A phenylalanine on a loop, beside a helix rich in arginines, marks the binding site on this target, an AHH domain-containing protein from a Polyangiaceae bacterium.

Target sequence: MKKALENSVFKFKRKAGESTHHIVPIESNVEGAERCRKLLDKLKLNIDEEYNGVFLPMYKNSPNPGGAIVHATLDNPVYYKKVLDSLRKATSQADAIRRLRRIRETLLDGTFYHANL

The starting minibinder, 70 residues long: QSFSRSEVYADVKERALKTARKAGKAEKAWEAVELAVRELREHPNVRFSKAELHAATDELEREVNEILAQ

This is the structural model for those sequences.
């Protein structure tokens, strides 16, 4: 994931104290996570592509000048439901990628839980 | 040397829409929107509020949808 983000056309750079976050997770067993993975598979999206990734502060005490959502808080059913509800609206594979990138934007600016996705 | 937020937004938007019109694929047109919004968010000289960035994203998405519908 790190190389995918750094080598993308967006050229993301990992900052101090940041972790690599999969928007739809590879291995979480928390409620909603498997449904998100199944939806990516149905849409023929690769879970390791840049559109499913973001650099986030790892912990609440990590440097966070942009006010991003903290990585360690995201493995929960409320998060996965909001991700799933957005991706369910996709009208095409390209639209699903757009929605993942919009989710990334709201994670980076801290508005995810209140954003209209 | 001082640029207004409206001047910066107009420049970034014009370049993004030009790229989207030339893109040939919906996926590439959407990349142009995300790159534009990131440029606004990370701009060295002017600051956009979160509300302004969301409104810009919504506007750019509407205009790219119109381009793709043609």
């Amino acid at each position: 994931m790190k190389k995918a983000l750094e080598n993308s056309v967006f050229k993301f750079k990992r900052k101090a104290g940041e972790s690599t976050h999969h928007i739809v997770p590879i291995e979480s067993n928390v409620e909603g996570a498997e449904r998100c993975r199944k939806l990516l598979d149905k849409l023929k999206l690769n879970i390791d592509e840049e559109y499913n990734g973001v650099f986030l502060p790892m912990y609440k005490n990590s440097p966070n000048p942009g006010g991003a959502i903290v990585h360690a808080t995201l493995d929960n059913p409320v998060y996965y439901k909001k991700v799933l509800d957005s991706l369910r609206k996709a009208t095409s594979q390209a639209d699903a990628i757009r929605r993942l990138r919009r989710i990334r934007e709201t994670l980076l600016d801290g508005t995810f839980y209140h954003a209209n996705l | 040397q001082s640029f207004s937020r409206s001047e910066v937004y107009a420049d970034v938007k014009e370049r993004a829409l030009k790229t989207a019109r030339k893109a040939g694929k919906a996926e590439k047109a959407w990349e142009a929107v995300e790159l534009a919004v990131r440029e606004l968010r990370e701009h060295p000289n002017v600051r956009f509020s979160k509300a302004e960035l969301h409104a810009a994203t919504d506007e750019l998405e509407r205009e790219v949808n119109e381009i793709l519908a043609q």

All structures and outcomes here are computed, not measured, and come from comparing predicted interfaces. Each design makes one substitution in the binder and is judged against the baseline, the best design so far.

## Design 1: Lys50Pro

What does Lys50Pro do in the binder's third helix? It is predicted to be harmful. Lys50 hydrogen-bonds to the backbone of target Asp109 and rests against that residue and Thr111. With proline, the binder can no longer be placed reliably. Proline cannot donate a hydrogen bond and also constrains the backbone, and either could be responsible.

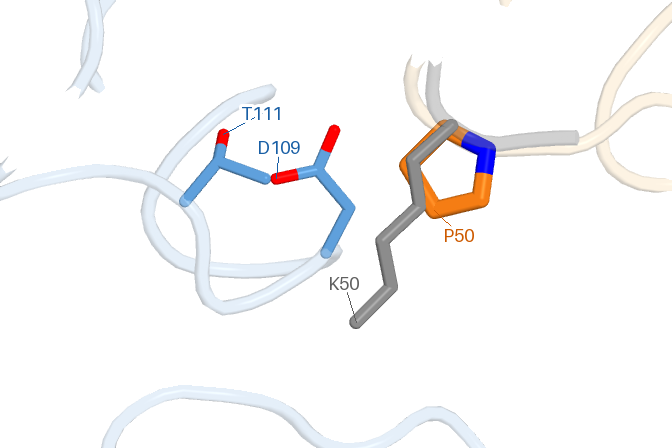
Lys50Pro overlaid on the baseline pose near target Asp109 and Thr111, with the old side chain gray, the new one orange and target residues blue. Each close-up shows one of several predicted models, with close polar atoms joined by dashes; the text counts only contacts that most of the models share.

## Design 2: Trp30Glu

How does Trp30Glu, in the second helix, compare with the baseline? It ranks worse. The tryptophan lies against target Ala94 and Arg98, whereas the glutamate design has no dependable docking. An acid might seem a natural partner for arginine, but it probably cannot replace a broad ring covering alanine's methyl group and arginine's long side chain.

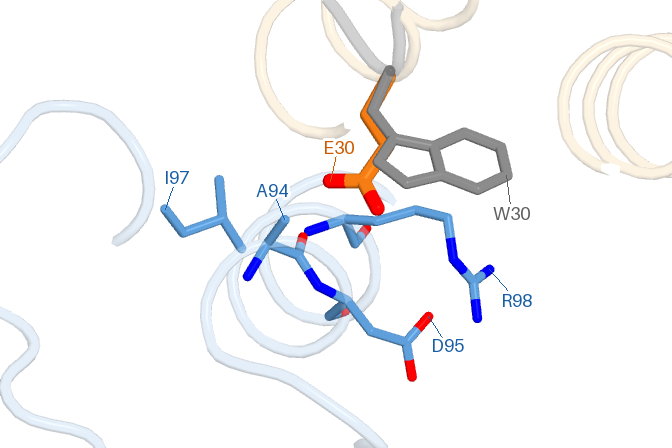
Trp30Glu overlaid on the baseline pose, with target Ala94, Asp95, Ile97 and Arg98.

## Design 3: Glu31Ala

What happens when Glu31Ala shortens the next side chain along? The modelled interaction gets weaker. Glu31 forms a salt bridge with target Arg101, and with alanine the arrangement of the complex becomes uncertain. Alanine gives up both charge and reach, so the salt bridge need not be the whole explanation.

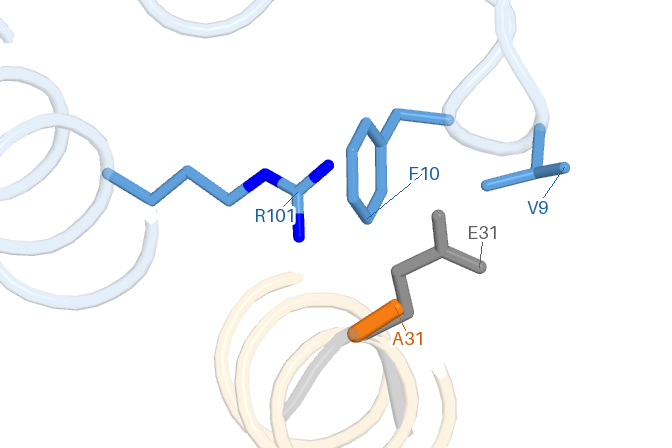
Glu31Ala superimposed on the baseline, near target Val9, Phe10 and Arg101.

## Design 4: His54Lys

Does His54Lys, in the third helix, help or hurt? Predicted binding is weaker. His54 hydrogen-bonds to target Asp109 and Thr111, while no trustworthy contacts emerge for lysine. Although a positive charge could complement the aspartate, histidine's compact ring may hold its polar atoms in place better than a long, flexible chain does.

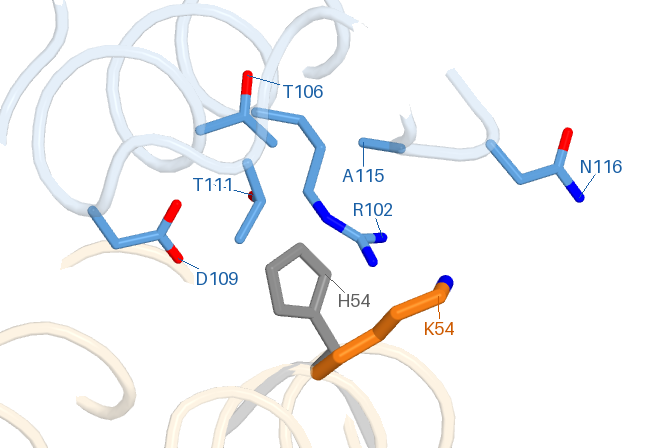
His54Lys overlaid on the baseline pose, among target residues including Thr106, Asp109 and Thr111.

## Design 5: Glu34Leu

What comes of making the second helix more hydrophobic with Glu34Leu? The design ranks worse. Glu34 touches target Phe10 and Arg101 and forms salt bridges with Arg101 and Arg104. Leucine leaves the binder's position in doubt. It could suit the phenylalanine, but is probably a poor match for the charged groups alongside.

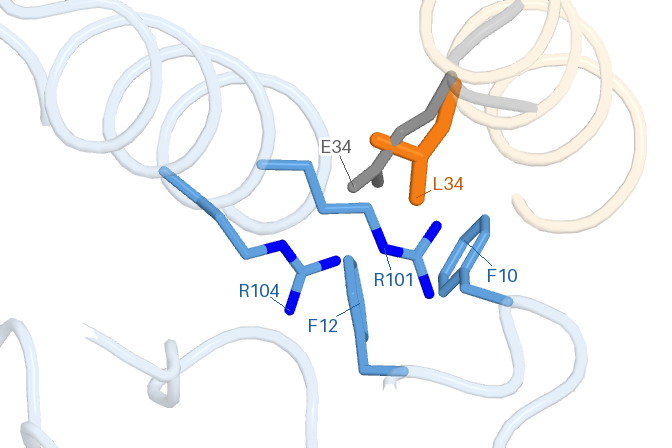
Glu34Leu superimposed on the baseline, with target Phe10, Phe12, Arg101 and Arg104.

## Design 6: Glu61Tyr

How does an aromatic ring fare in the third helix, through Glu61Tyr? The substitution is predicted to be harmful. Glu61 lies along target Arg98 and pairs its charge with Arg98 and Arg102. The tyrosine design yields no convincing complex. Rings can stack on arginine, but this spot appears to favor a negative charge.

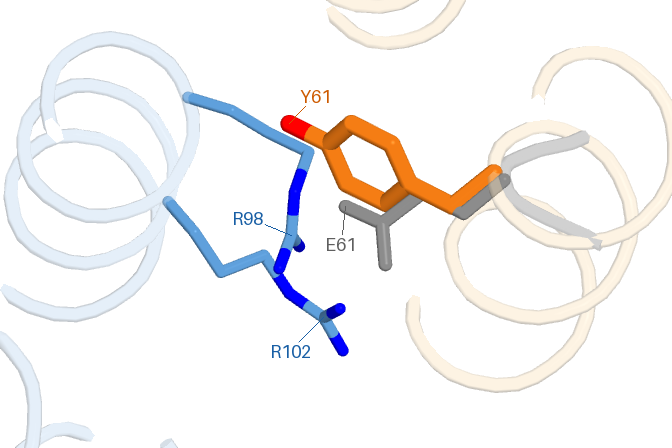
Glu61Tyr overlaid on the baseline pose, beside target Arg98 and Arg102.

## Design 7: Glu61Arg

And if Glu61Arg reverses the charge at that position? The modelled interaction weakens. Arginine cannot reproduce glutamate's salt bridges to target Arg98 and Arg102, and the docking becomes unreliable. Repulsion may contribute, though losing the carboxylate would account for both this result and the tyrosine one. The starting design remains the baseline.

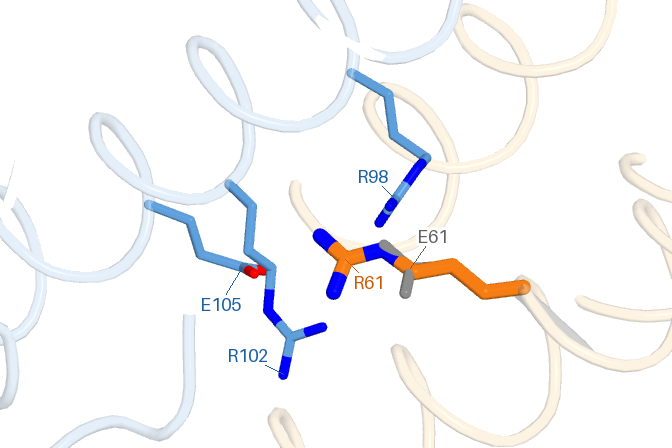
Glu61Arg superimposed on the baseline, with target Arg98, Arg102 and Glu105.

## Design 8: Arg38Gln

What follows when Arg38Gln removes a charge from the second helix? Predicted binding is far stronger, and this design becomes the baseline. Arg38 hydrogen-bonds to the backbone of target Phe10 and leans on Phe12. Glutamine keeps the hydrogen bond and settles against Phe10 itself. Nearby, binder Glu31 loses its salt bridge with target Arg101 and gains contact with Val9. A shorter, neutral side chain may fit this loop more snugly, while bringing less positive charge toward an arginine-rich site.

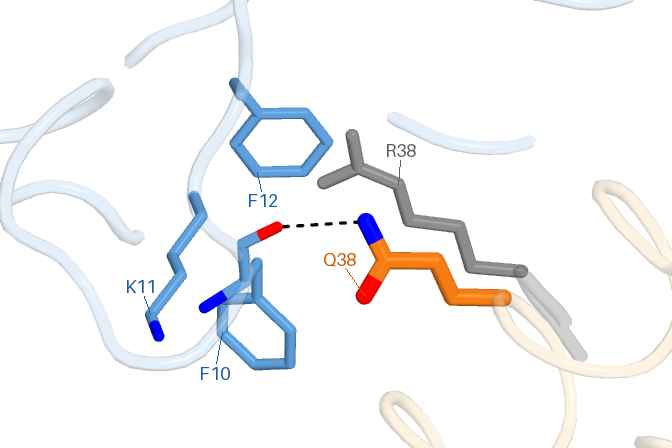
Arg38Gln beside target Phe10, Lys11 and Phe12.

## Design 9: Glu34Trp

With Gln38 in place, what is the effect of Glu34Trp, one helical turn away? The design ranks far worse. In this baseline, Glu34 sits against target Phe10 and Arg101, close to the like charge of Glu105. Tryptophan would remove that possible repulsion, yet it leaves the binder without a reliable placement. Together with the leucine result, this suggests that hydrophobic bulk is ill suited to these partly charged surroundings.

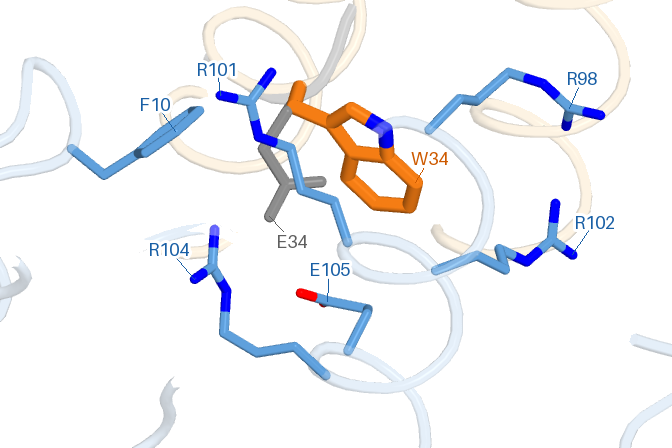
Glu34Trp among target residues including Phe10, Arg101, Arg104 and Glu105.

## Design 10: Lys50Pro

How does Lys50Pro behave in a binder that carries Gln38? The modelled interaction gets much weaker. Lys50 still touches target Asp109 and hydrogen-bonds to its backbone, and proline again makes the complex uncertain. The gain in the second helix apparently does not cover for this change in the third.

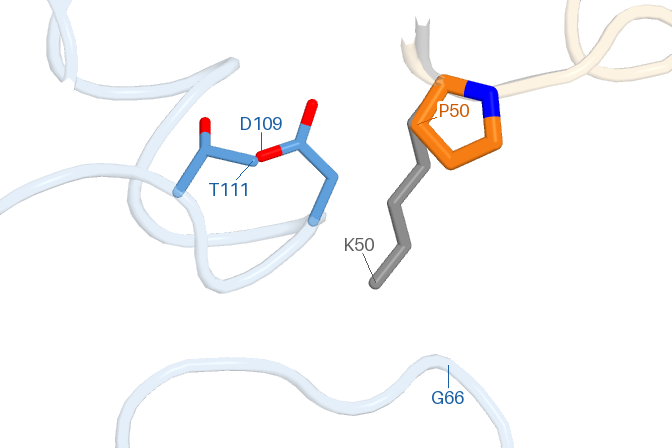
Lys50Pro overlaid on the baseline pose, near target Gly66, Asp109 and Thr111.

## Design 11: Gln38Asp

What does an acid do at position 38, through Gln38Asp? It is predicted to be very harmful. Gln38 nestles against target Phe10 and hydrogen-bonds to its backbone, but the aspartate design cannot be docked with confidence. Arginine and glutamine side chains can both donate a hydrogen bond, whereas the shorter, negatively charged aspartate cannot. Reach and a donor group therefore seem to matter here.

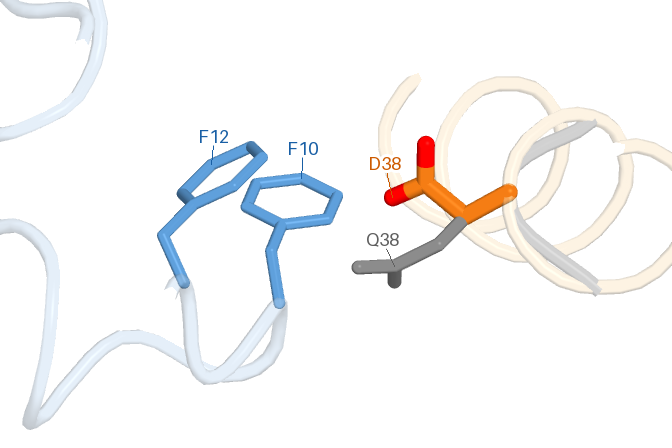
Gln38Asp superimposed on the baseline, with target Phe10 and Phe12.

## Design 12: Thr19Glu

Does Thr19Glu, in the binder's first helix, make a difference? It does, and the design ranks worse. Neither threonine nor glutamate keeps up a contact with the target, so the contacts do not explain this result.

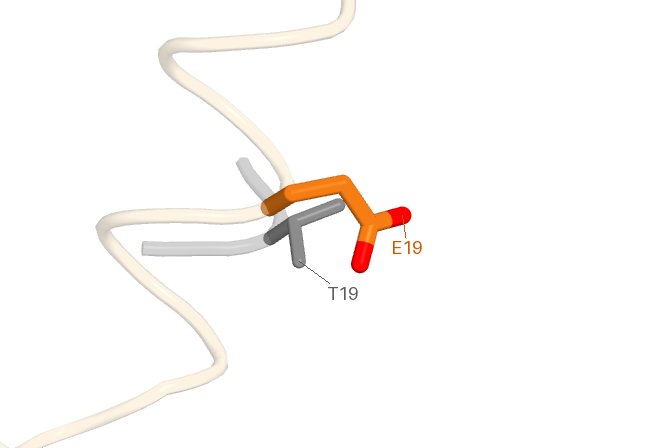
Thr19Glu, with no target residue near enough to be drawn.

## Design 13: Trp30Tyr

What happens when Trp30Tyr exchanges one aromatic side chain for another in the second helix? The modelled interaction gets much stronger, and Tyr30 joins Gln38 in the baseline. Tyrosine lies against target Ala94 and Arg98 just as tryptophan does, so the contact partners alone do not explain the gain. Its smaller ring may fit the helix surface better, or its hydroxyl may suit the polar surroundings.

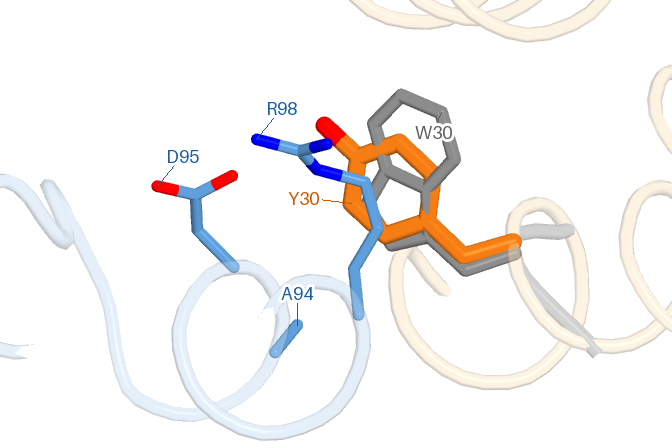
Trp30Tyr beside target Ala94, Asp95 and Arg98.

## Design 14: Tyr30Asp

How does Tyr30Asp fare at the same position? Predicted binding is far weaker. The ring that covers target Ala94 and Arg98 is gone, and the binder's placement becomes doubtful. Glutamate and aspartate both fall short here, which suggests that a flat packing surface matters more than a charge opposite to the arginine's.

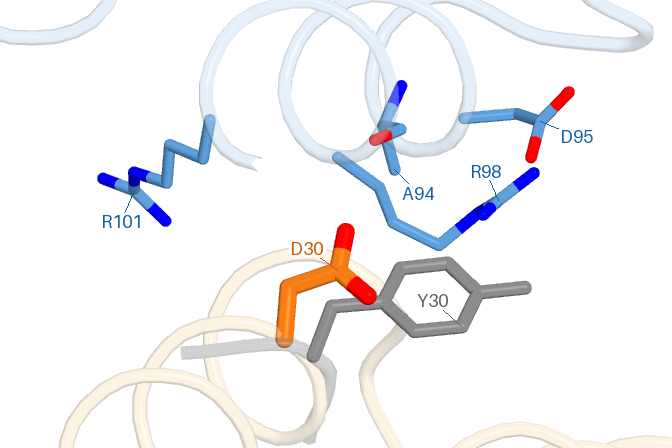
Tyr30Asp overlaid on the baseline pose, with target Ala94, Asp95, Arg98 and Arg101.

## Design 15: Asp58Glu

What does lengthening an acid in the third helix, with Asp58Glu, change? The design ranks far worse. Asp58 forms a salt bridge with target Arg102, while glutamate gives no dependable complex despite having the same charge. The extra methylene group may carry the carboxylate out of position, a reminder that a conservative substitution can have a large predicted effect.

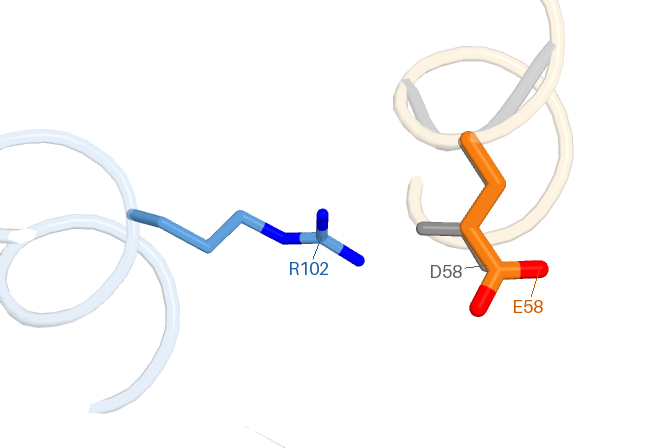
Asp58Glu superimposed on the baseline, beside target Arg102.

## Design 16: Lys50Pro

With both Tyr30 and Gln38 present, what does Lys50Pro do? It is predicted to be very harmful, and the baseline stands. Lysine's contact with target Asp109 and its hydrogen bond to that backbone give way to an uncertain docking. Proline fares poorly in all three backgrounds, though these comparisons cannot separate the loss of lysine from an effect on the helix.

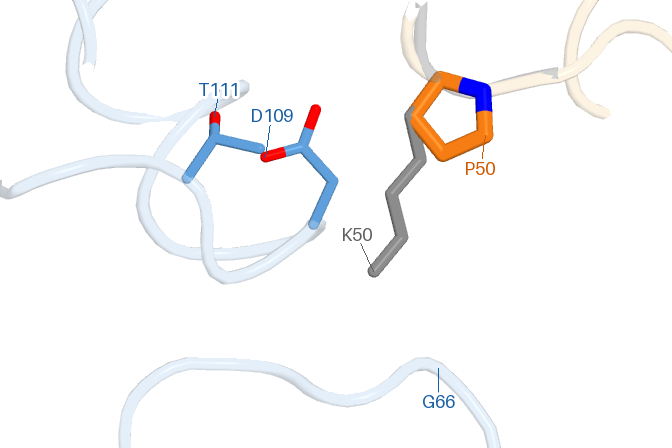
Lys50Pro overlaid on the baseline pose, with target Gly66, Asp109 and Thr111.

## What this target wants

The best design carries Arg38Gln and Trp30Tyr. It ranks far better than the start, and its interface is predicted with confidence.

Its sequence: QSFSRSEVYADVKERALKTARKAGKAEKAYEAVELAVQELREHPNVRFSKAELHAATDELEREVNEILAQ

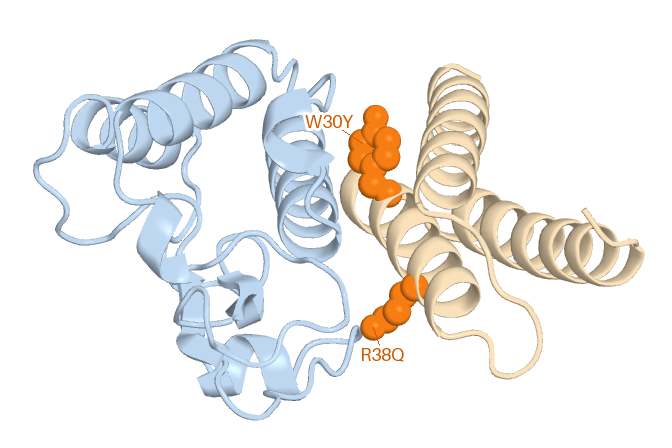
The whole final complex, with the target pale blue, the binder pale orange and the side chains from Trp30Tyr and Arg38Gln as orange spheres.

The binder's second and third helices carry the modelled interface. On the second, the predictions favor an aromatic ring at position 30 against target Ala94 and Arg98, with tyrosine ahead of tryptophan. At position 38 they favor glutamine, a neutral hydrogen-bond donor that reaches the backbone of target Phe10. Glutamate is preferred to the alternatives tried at 31, beside target Val9, and at 34, against Phe10 and Arg101.

On the third helix, the predictions favor Lys50 and His54 for hydrogen bonding around target Asp109, the short acid Asp58 for Arg102, and Glu61 for Arg98 and Arg102. Binder Glu27, Leu35, Arg41 and Thr57 also contact the target, but their preferences are untested.

The predictions argue against acids at 30 or 38, alanine at 31, hydrophobic bulk at 34, proline at 50, lysine at 54, a longer acid at 58, loss of the acid at 61 and, away from the interface, glutamate at 19. For all the site's arginines, they favor negative charge only at particular positions, alongside aromatic packing and well-placed hydrogen bonds.